Interviewer: The target is a bacterial inner membrane protein: MSETQNTSPYKGSGQLTREQFLFYEMRTTAKLMVEGLDDGEVTKRIVEDNLFQYPTEKSLASISKACIARLYALGDRDLMTAITTQPMDTAKQICLYAMMKRYRLVWDFMLTVIGEKYRLQEFSFGKKDINIFFMQIQEQDDFVSAWSDSTIKKIRQVLIKILVENGYLDHIKSEHLNPVLLSSVLENGIRNNNDERVLPAFNCFM

The starting nanobody, numbered sequentially, is: QVQLQESGGGLVQAGGSLRLSCAASGSDLRLAEMGWYRQAPGKQREFVAISLLFFKAYAGSVKGRFTISRDNAKNTVYLQMNSLEPEDTAVYYCNVGDNTKQYWGQGTQVTVSA

Predicted starting complex, target first:
């Protein structure tokens, strides 16, 4: 008896309902890791000093672990340092790339919806595009097919917020996809990771 | 664990065509990314084409000449290369993976003579 949860590439992407873009948290966590603290020391510092300004230690520890996992998925010390040193727009792009490396759903969305829109030079964007995206995944994957309507709705909201925070949309109701400009810092990191396949998600086709 | 076997490389004159195949063995790959990369002598490996769900993308240098396709029943990805030019000469690598990991074939040589 196959356990669909164990074989789905989207296992863990349901956590997007709680593990959203987290830019401030990512930059804070990256600073501690660049200072040389190990995972346990990073989480301890965040919890003891309440560096995210959350009401509970459980939330602090949980989001600290999510940020650490994203920074490991990034797999590039120079890019991690760049999160702490670069201007906000560049640092956010690096955080988006880390998020794509961490959550298969974000990877697929940014390529098959956003990257496809850029490839076709189609700059209309709306709820229909996200609905089609989920429909295609649910047809192929029992784990995502089992998600409640409220989970789908929440994750759709998270995906839209990611797009707004990274300048793809001007606001949550925008129906126009902005042609973003990929930072050379991130482009170099993507090529160093042999991840050039991701470039369409950043409006870069060579 | 995924194992990849490329075939279909060879020598062809400019303007000709070749079809590359890559058979993947392993688990169900319907949701996997499948693609092609190439490396010419003295150059870095470069992206050629990718297939993911309904999405297909191509490097600008091959757009309109190359077509990626896949047969999920056979776990096989294809690259149809038409209107070949000498600058297409390279070792072509099959790639299967996801956002966290990629598996690579050993490569197949494509040589396009003038």

Designer: Every structure and binding outcome here is a computer prediction, not a measurement.

Interviewer: Should the swap of Ala57 to Leu, in the binder's CDR2, be avoided?

Designer: No, it boosts predicted binding and becomes the working design. Alanine only grazes the target's Arg119, whereas leucine packs against its Pro200, and the binder's Phe47 gains contact with target Met206. The longer hydrophobic side chain probably fills space alanine leaves empty.

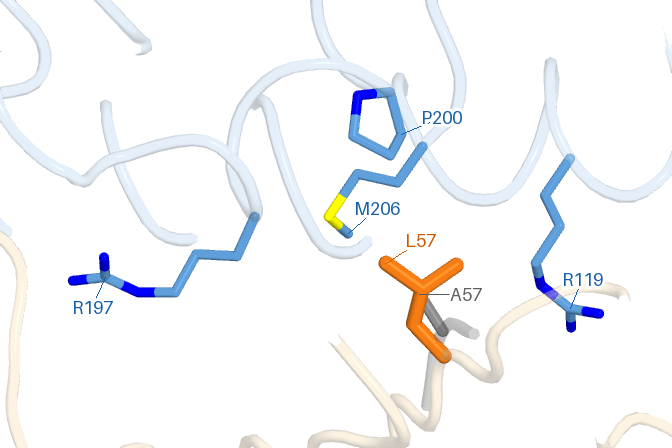
Ala57 to Leu near Arg119, Arg197, Pro200 and Met206, with the old side chain gray, the new one orange and target residues blue. These views use one predicted model apiece and draw its polar contacts as dashes; only those that persist from model to model count as bonds in the text.

Interviewer: Will Leu31 to Asp, in CDR1, let the binder engage more strongly?

Designer: No, far less strongly, by prediction. Leucine rests against the target's Pro9, Tyr10, Gln140 and Asp141. Aspartate keeps only Pro9 and a backbone hydrogen bond to target Arg104, and the binder shifts. A short, charged group seems ill-suited to this patch.

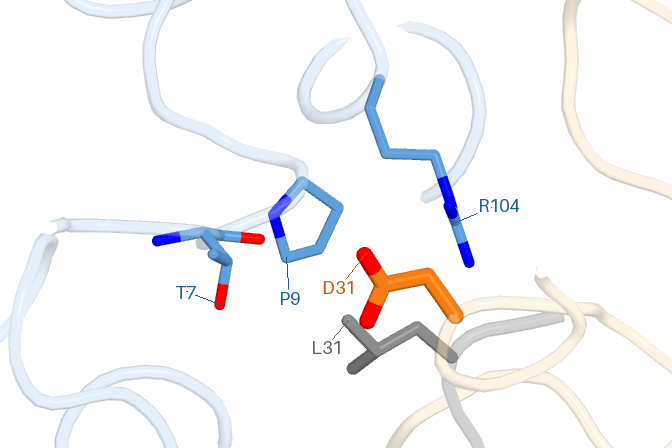
Leu31 to Asp near target Thr7, Pro9 and Arg104, with the old binder overlaid on the new pose.

Interviewer: Is the CDR2 variant Leu52 to Phe predicted to bind more strongly?

Designer: No, it appears far weaker. The ring adds the target's Asp108 and Leu111 to leucine's contact with Thr112, but the binder moves and its Phe47 leaves target Met206. The local gains don't explain the drop; the repositioning might.

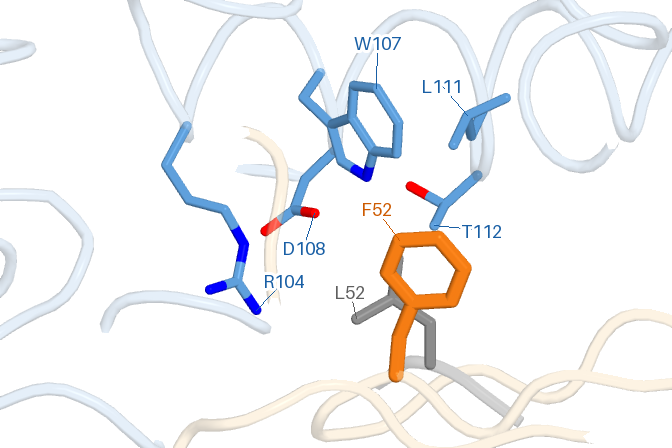
Leu52 to Phe beside target Arg104, Trp107, Asp108, Leu111 and Thr112.

Interviewer: Should I prioritize Asn99 to Trp, in CDR3?

Designer: No, predicted binding falls sharply. Asparagine hydrogen-bonds to the backbone of the target's Met100 and Lys101. Tryptophan still lies against target Arg104 and Trp107 but loses those bonds, suggesting bulk cannot replace a well-placed amide.

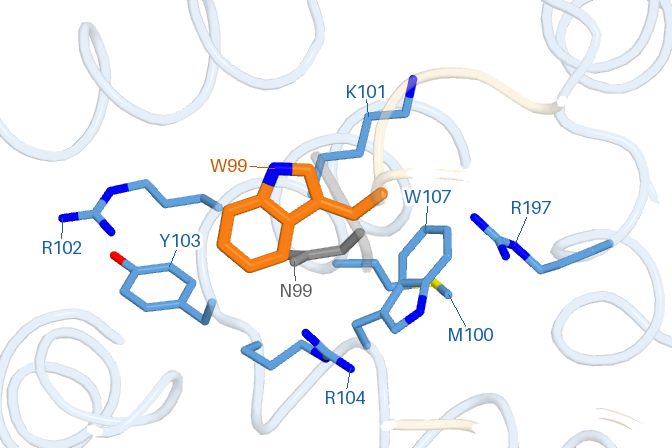
Asn99 to Trp near target Met100, Lys101, Arg104 and Trp107.

Interviewer: Is Leu31 to Met a swap to avoid?

Designer: Yes, modelled binding drops. Like aspartate, methionine keeps the target's Pro9 and the Arg104 bond but gives up Tyr10, Gln140 and Asp141. Being hydrophobic is apparently not enough here; shape probably matters too.

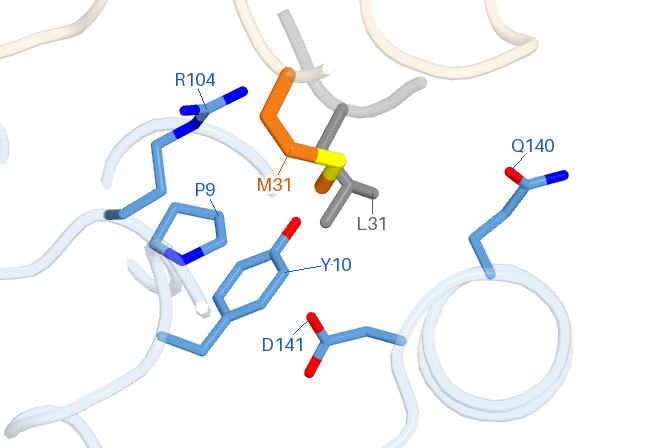
Leu31 to Met among target Pro9, Tyr10, Arg104, Gln140 and Asp141.

Interviewer: Will Asp98 to Glu, in CDR3, strengthen engagement?

Designer: No, it is expected to weaken it greatly. Asp98 bonds through its backbone to the target's Arg197, while the glutamate variant has no reliable placement to inspect. The charge is unchanged, so the extra length may be the trouble.

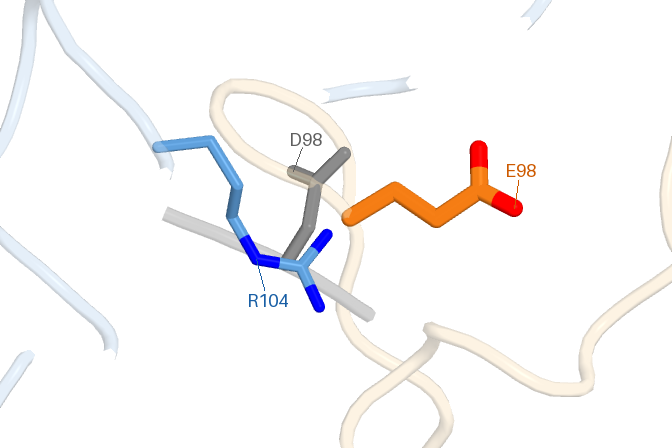
Asp98 to Glu near target Arg104, with the variant overlaid on the earlier pose.

Interviewer: The next trial combines Leu31 to Phe, Leu52 to Phe and, in CDR3, Thr100 to Ser. Is that predicted to bind more strongly?

Designer: Yes, it appears stronger, and all three enter the working design. In a shifted pose, Phe31 trades the target's Tyr10, Gln140 and Asp141 for Thr7 and Ser8, keeping Pro9. Phe52 adds target Leu111, and Ser100 makes a backbone hydrogen bond to target Lys101, which threonine merely brushed. No single swap earns the credit, and since Phe52 alone fared badly, its effect seems to depend on context.

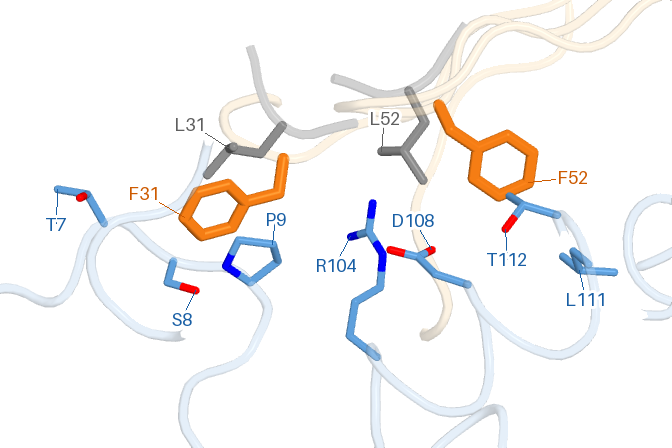
Leu31 to Phe and Leu52 to Phe near target Thr7, Ser8, Pro9, Leu111 and Thr112, with the old binder overlaid on the new pose.

Interviewer: Does Asn99 to Ile deserve priority?

Designer: No, computed binding falls. Isoleucine preserves packing on the target's Lys101, Arg104 and Trp107, and a bond from its own backbone. Its side chain, however, cannot hydrogen-bond to the backbone of target Met100 and Lys101. As with tryptophan, losing the amide looks costly.

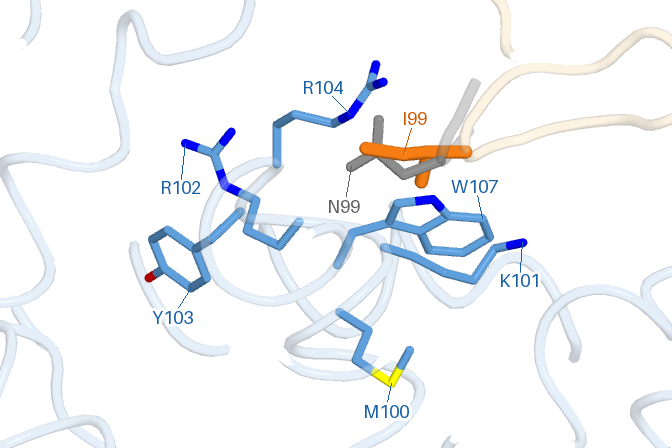
Asn99 to Ile near target Met100, Lys101, Arg104 and Trp107.

Interviewer: Should Val96 to Ala, in CDR3, be avoided?

Designer: Yes, predicted binding drops. Valine hardly reaches the target's Arg197, and alanine has no lasting contact. Elsewhere, binder Arg45 loses its salt bridge to target Glu196, and binder Gln102 switches its hydrogen bond from Arg197 to Asp195. Valine may work indirectly, by supporting the loop.

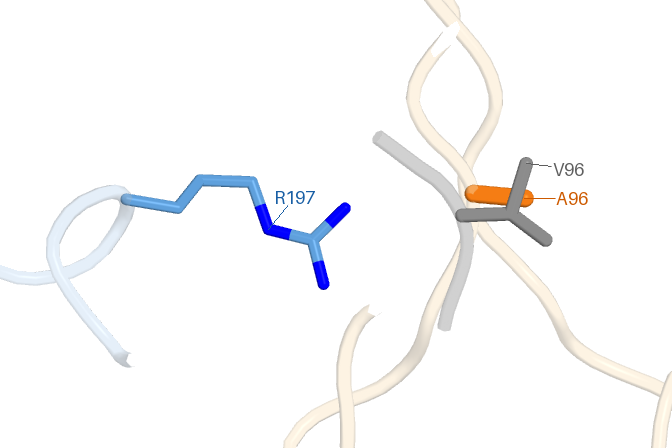
Val96 to Ala near target Arg197.

Interviewer: Will Phe55 to Glu, in CDR2, give a tighter hold?

Designer: No, the predicted hold is far weaker. Phenylalanine sits against the target's Thr112, Phe133, Gln136 and Ile137; with glutamate, the binder finds no dependable pose. Negative charge may be unwelcome near a helix already carrying the target's Asp108 and Glu116.

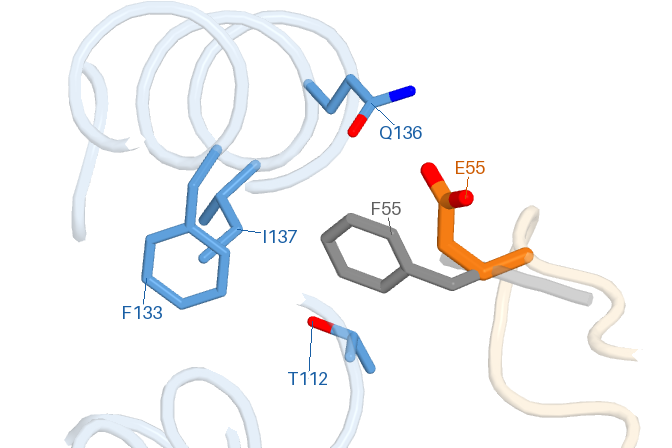
Phe55 to Glu near target Thr112, Phe133, Gln136 and Ile137, with the variant overlaid on the earlier pose.

Interviewer: Is the Leu57 to Phe variant predicted to bind more strongly?

Designer: No, it appears much weaker. In the current pose, either side chain meets the target's Thr112 and Glu116. But binder Phe55 loses target Phe133 and Ile137, and binder Ile50 loses Arg197. The ring probably disturbs its neighbors, making leucine a better size than either alanine or phenylalanine.

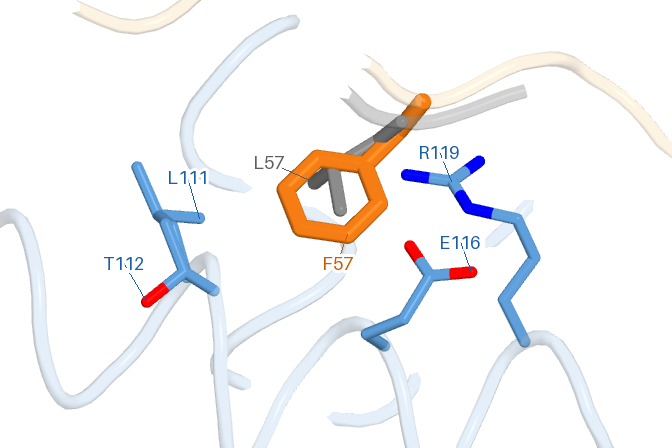
Leu57 to Phe beside target Leu111, Thr112, Glu116 and Arg119.

Interviewer: Should I prioritize Phe55 to Arg?

Designer: Yes, predicted binding rises, and Arg55 joins the working design. It gives up the target's Phe133 and Ile137 but hydrogen-bonds to Gln136 and the backbone of Thr112. Meanwhile, binder Phe54 moves from target Tyr10, Gln140 and Asp141 onto Asp108, Thr112 and Phe133. The new bonds, the neighboring ring's resettling, or both could be responsible.

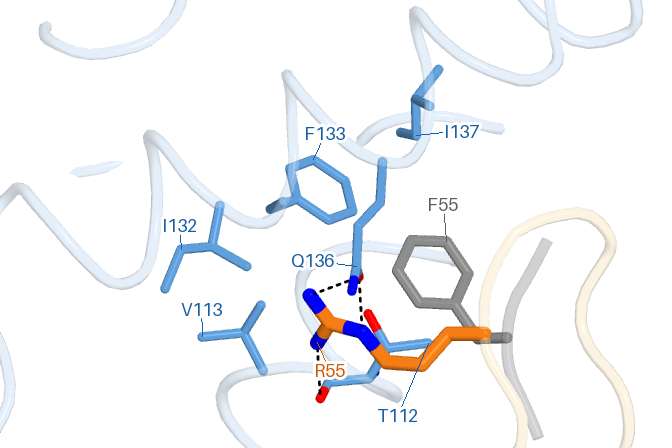
Phe55 to Arg near target Thr112, Phe133, Gln136 and Ile137.

Interviewer: Should I steer clear of Asp98 to Leu?

Designer: Yes, modelled binding drops steeply. Aspartate now only skims the target's Arg104 and Trp107, and leucine makes no steady contact. Yet binder Glu33 loses its backbone bond to target Arg197, and binder Asn99 its bond to Met100. Given glutamate's result too, aspartate may help shape CDR3.

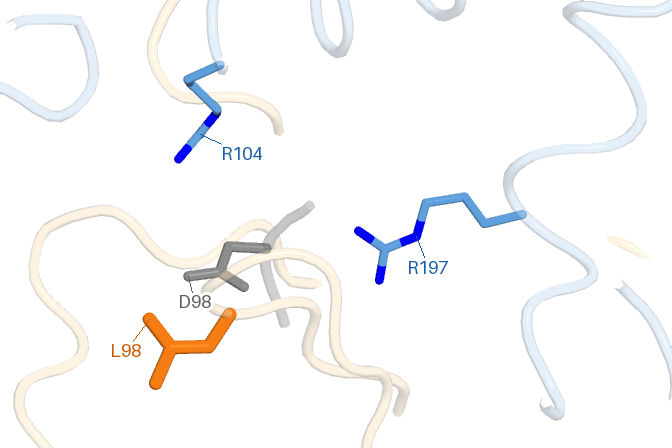
Asp98 to Leu near target Arg104 and Arg197.

Interviewer: Will Glu33 to Gln, in CDR1, let it engage more strongly?

Designer: No, about as strongly by prediction, so Glu33 stays. Glutamate forms salt bridges with the target's Arg104 and Arg197 but lies near the like-charged Asp108. Glutamine sacrifices the bridges, keeps a hydrogen bond to target Trp107 and adds one to Asp108. Lost attraction and relieved repulsion plausibly cancel.

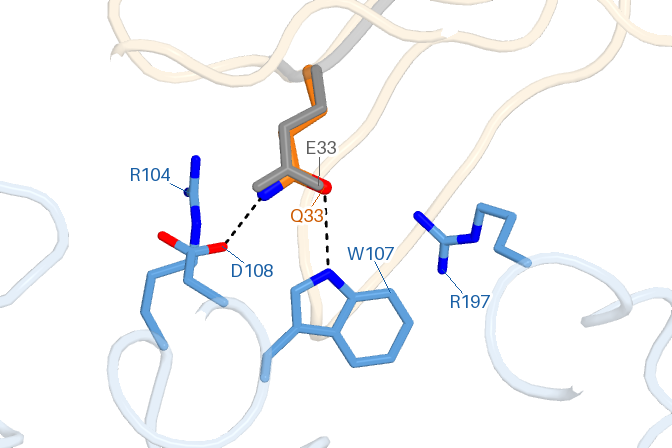
Glu33 to Gln among target Arg104, Trp107, Asp108 and Arg197.

Interviewer: Is a variant with Phe52 to Arg, Phe54 to Tyr and Ser100 to Asn predicted to bind more strongly?

Designer: No, it appears far weaker. Arg52 keeps the target's Leu111 and Thr112, loses Asp108 and bonds to the backbone of Arg197. Tyr54 leaves phenylalanine's site on target Asp108, Thr112, Phe133, Gln136 and Ile137 for Gln140. Asn100, like serine, scarcely contacts the target. The lost aromatic packing is a plausible cause, but no swap is isolated.

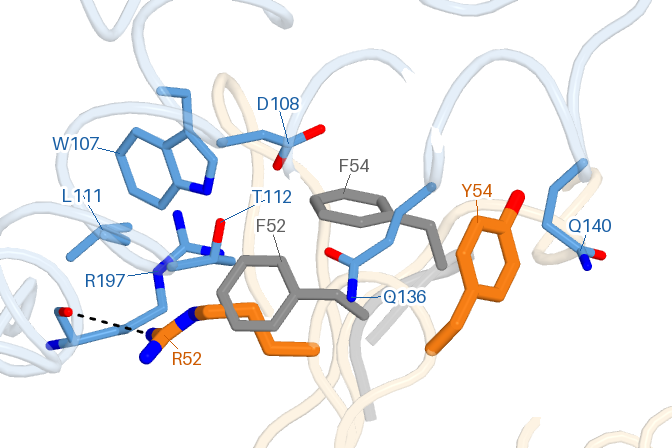
Phe52 to Arg and Phe54 to Tyr near target Asp108, Leu111, Thr112, Gln136, Gln140 and Arg197.

Interviewer: Should I prioritize Arg55 to Gln?

Designer: No particular reason; predicted binding is essentially unchanged, and Arg55 stays. Glutamine only brushes the target's Thr112 and Gln136, without arginine's hydrogen bonds. So neither those bonds nor positive charge seems essential, and arginine's earlier gain may owe more to removing the ring.

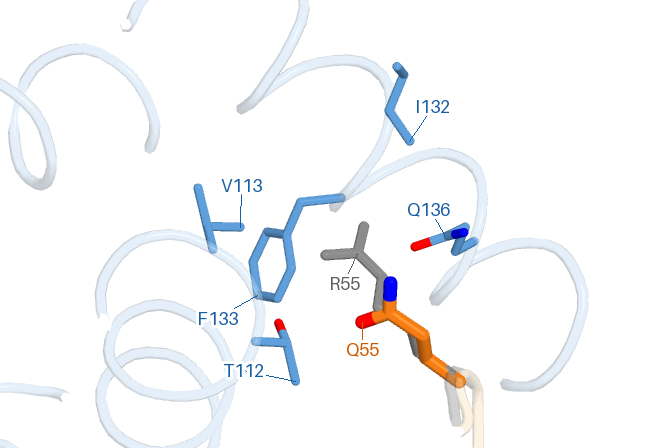
Arg55 to Gln near target Thr112, Phe133 and Gln136.

Interviewer: Which design comes out best overall?

Designer: The one carrying Phe31, Phe52, Arg55, Leu57 and Ser100. It has a confidently modelled interface and is predicted to bind far better than the start: QVQLQESGGGLVQAGGSLRLSCAASGSDLRFAEMGWYRQAPGKQREFVAISFLFRKLYAGSVKGRFTISRDNAKNTVYLQMNSLEPEDTAVYYCNVGDNSKQYWGQGTQVTVSA

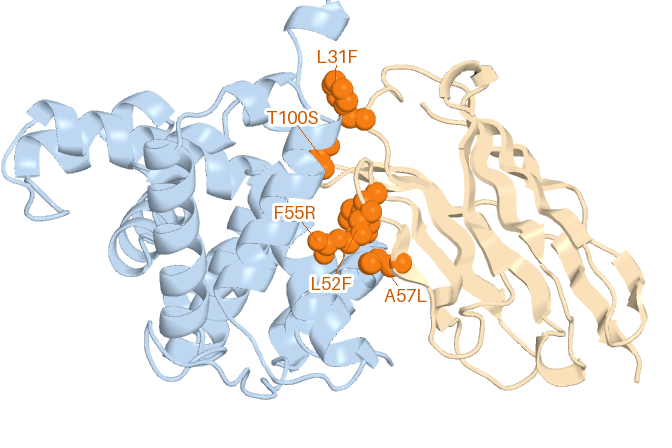
The final complex, with the target pale blue, the binder pale orange and side chains that differ from the start as orange spheres.

Interviewer: What does this target want from a binder?

Designer: The predictions favor hydrophobic packing in CDR2: Phe52 and Phe54 on the target surface around Asp108 and Thr112, with Phe54 reaching Phe133 and Ile137, and a medium-sized Leu57 beside Thr112 and Glu116. Binder position 55 does best with arginine or glutamine. In CDR1, Phe31 covers the target's Thr7 to Pro9, though it and Phe52 are supported only together with Ser100.

They also favor polar partners around the target's Arg104 and Trp107: glutamate or glutamine at binder position 33, and Asn99 bonding to the target backbone at Met100 and Lys101. Binder Val96 and Asp98 are worth keeping despite their slight contact.

They disfavor acidic side chains at binder positions 31 and 55, methionine at 31, a ring at 57, alanine at 96, glutamate or leucine at 98, and hydrophobic replacements for Asn99.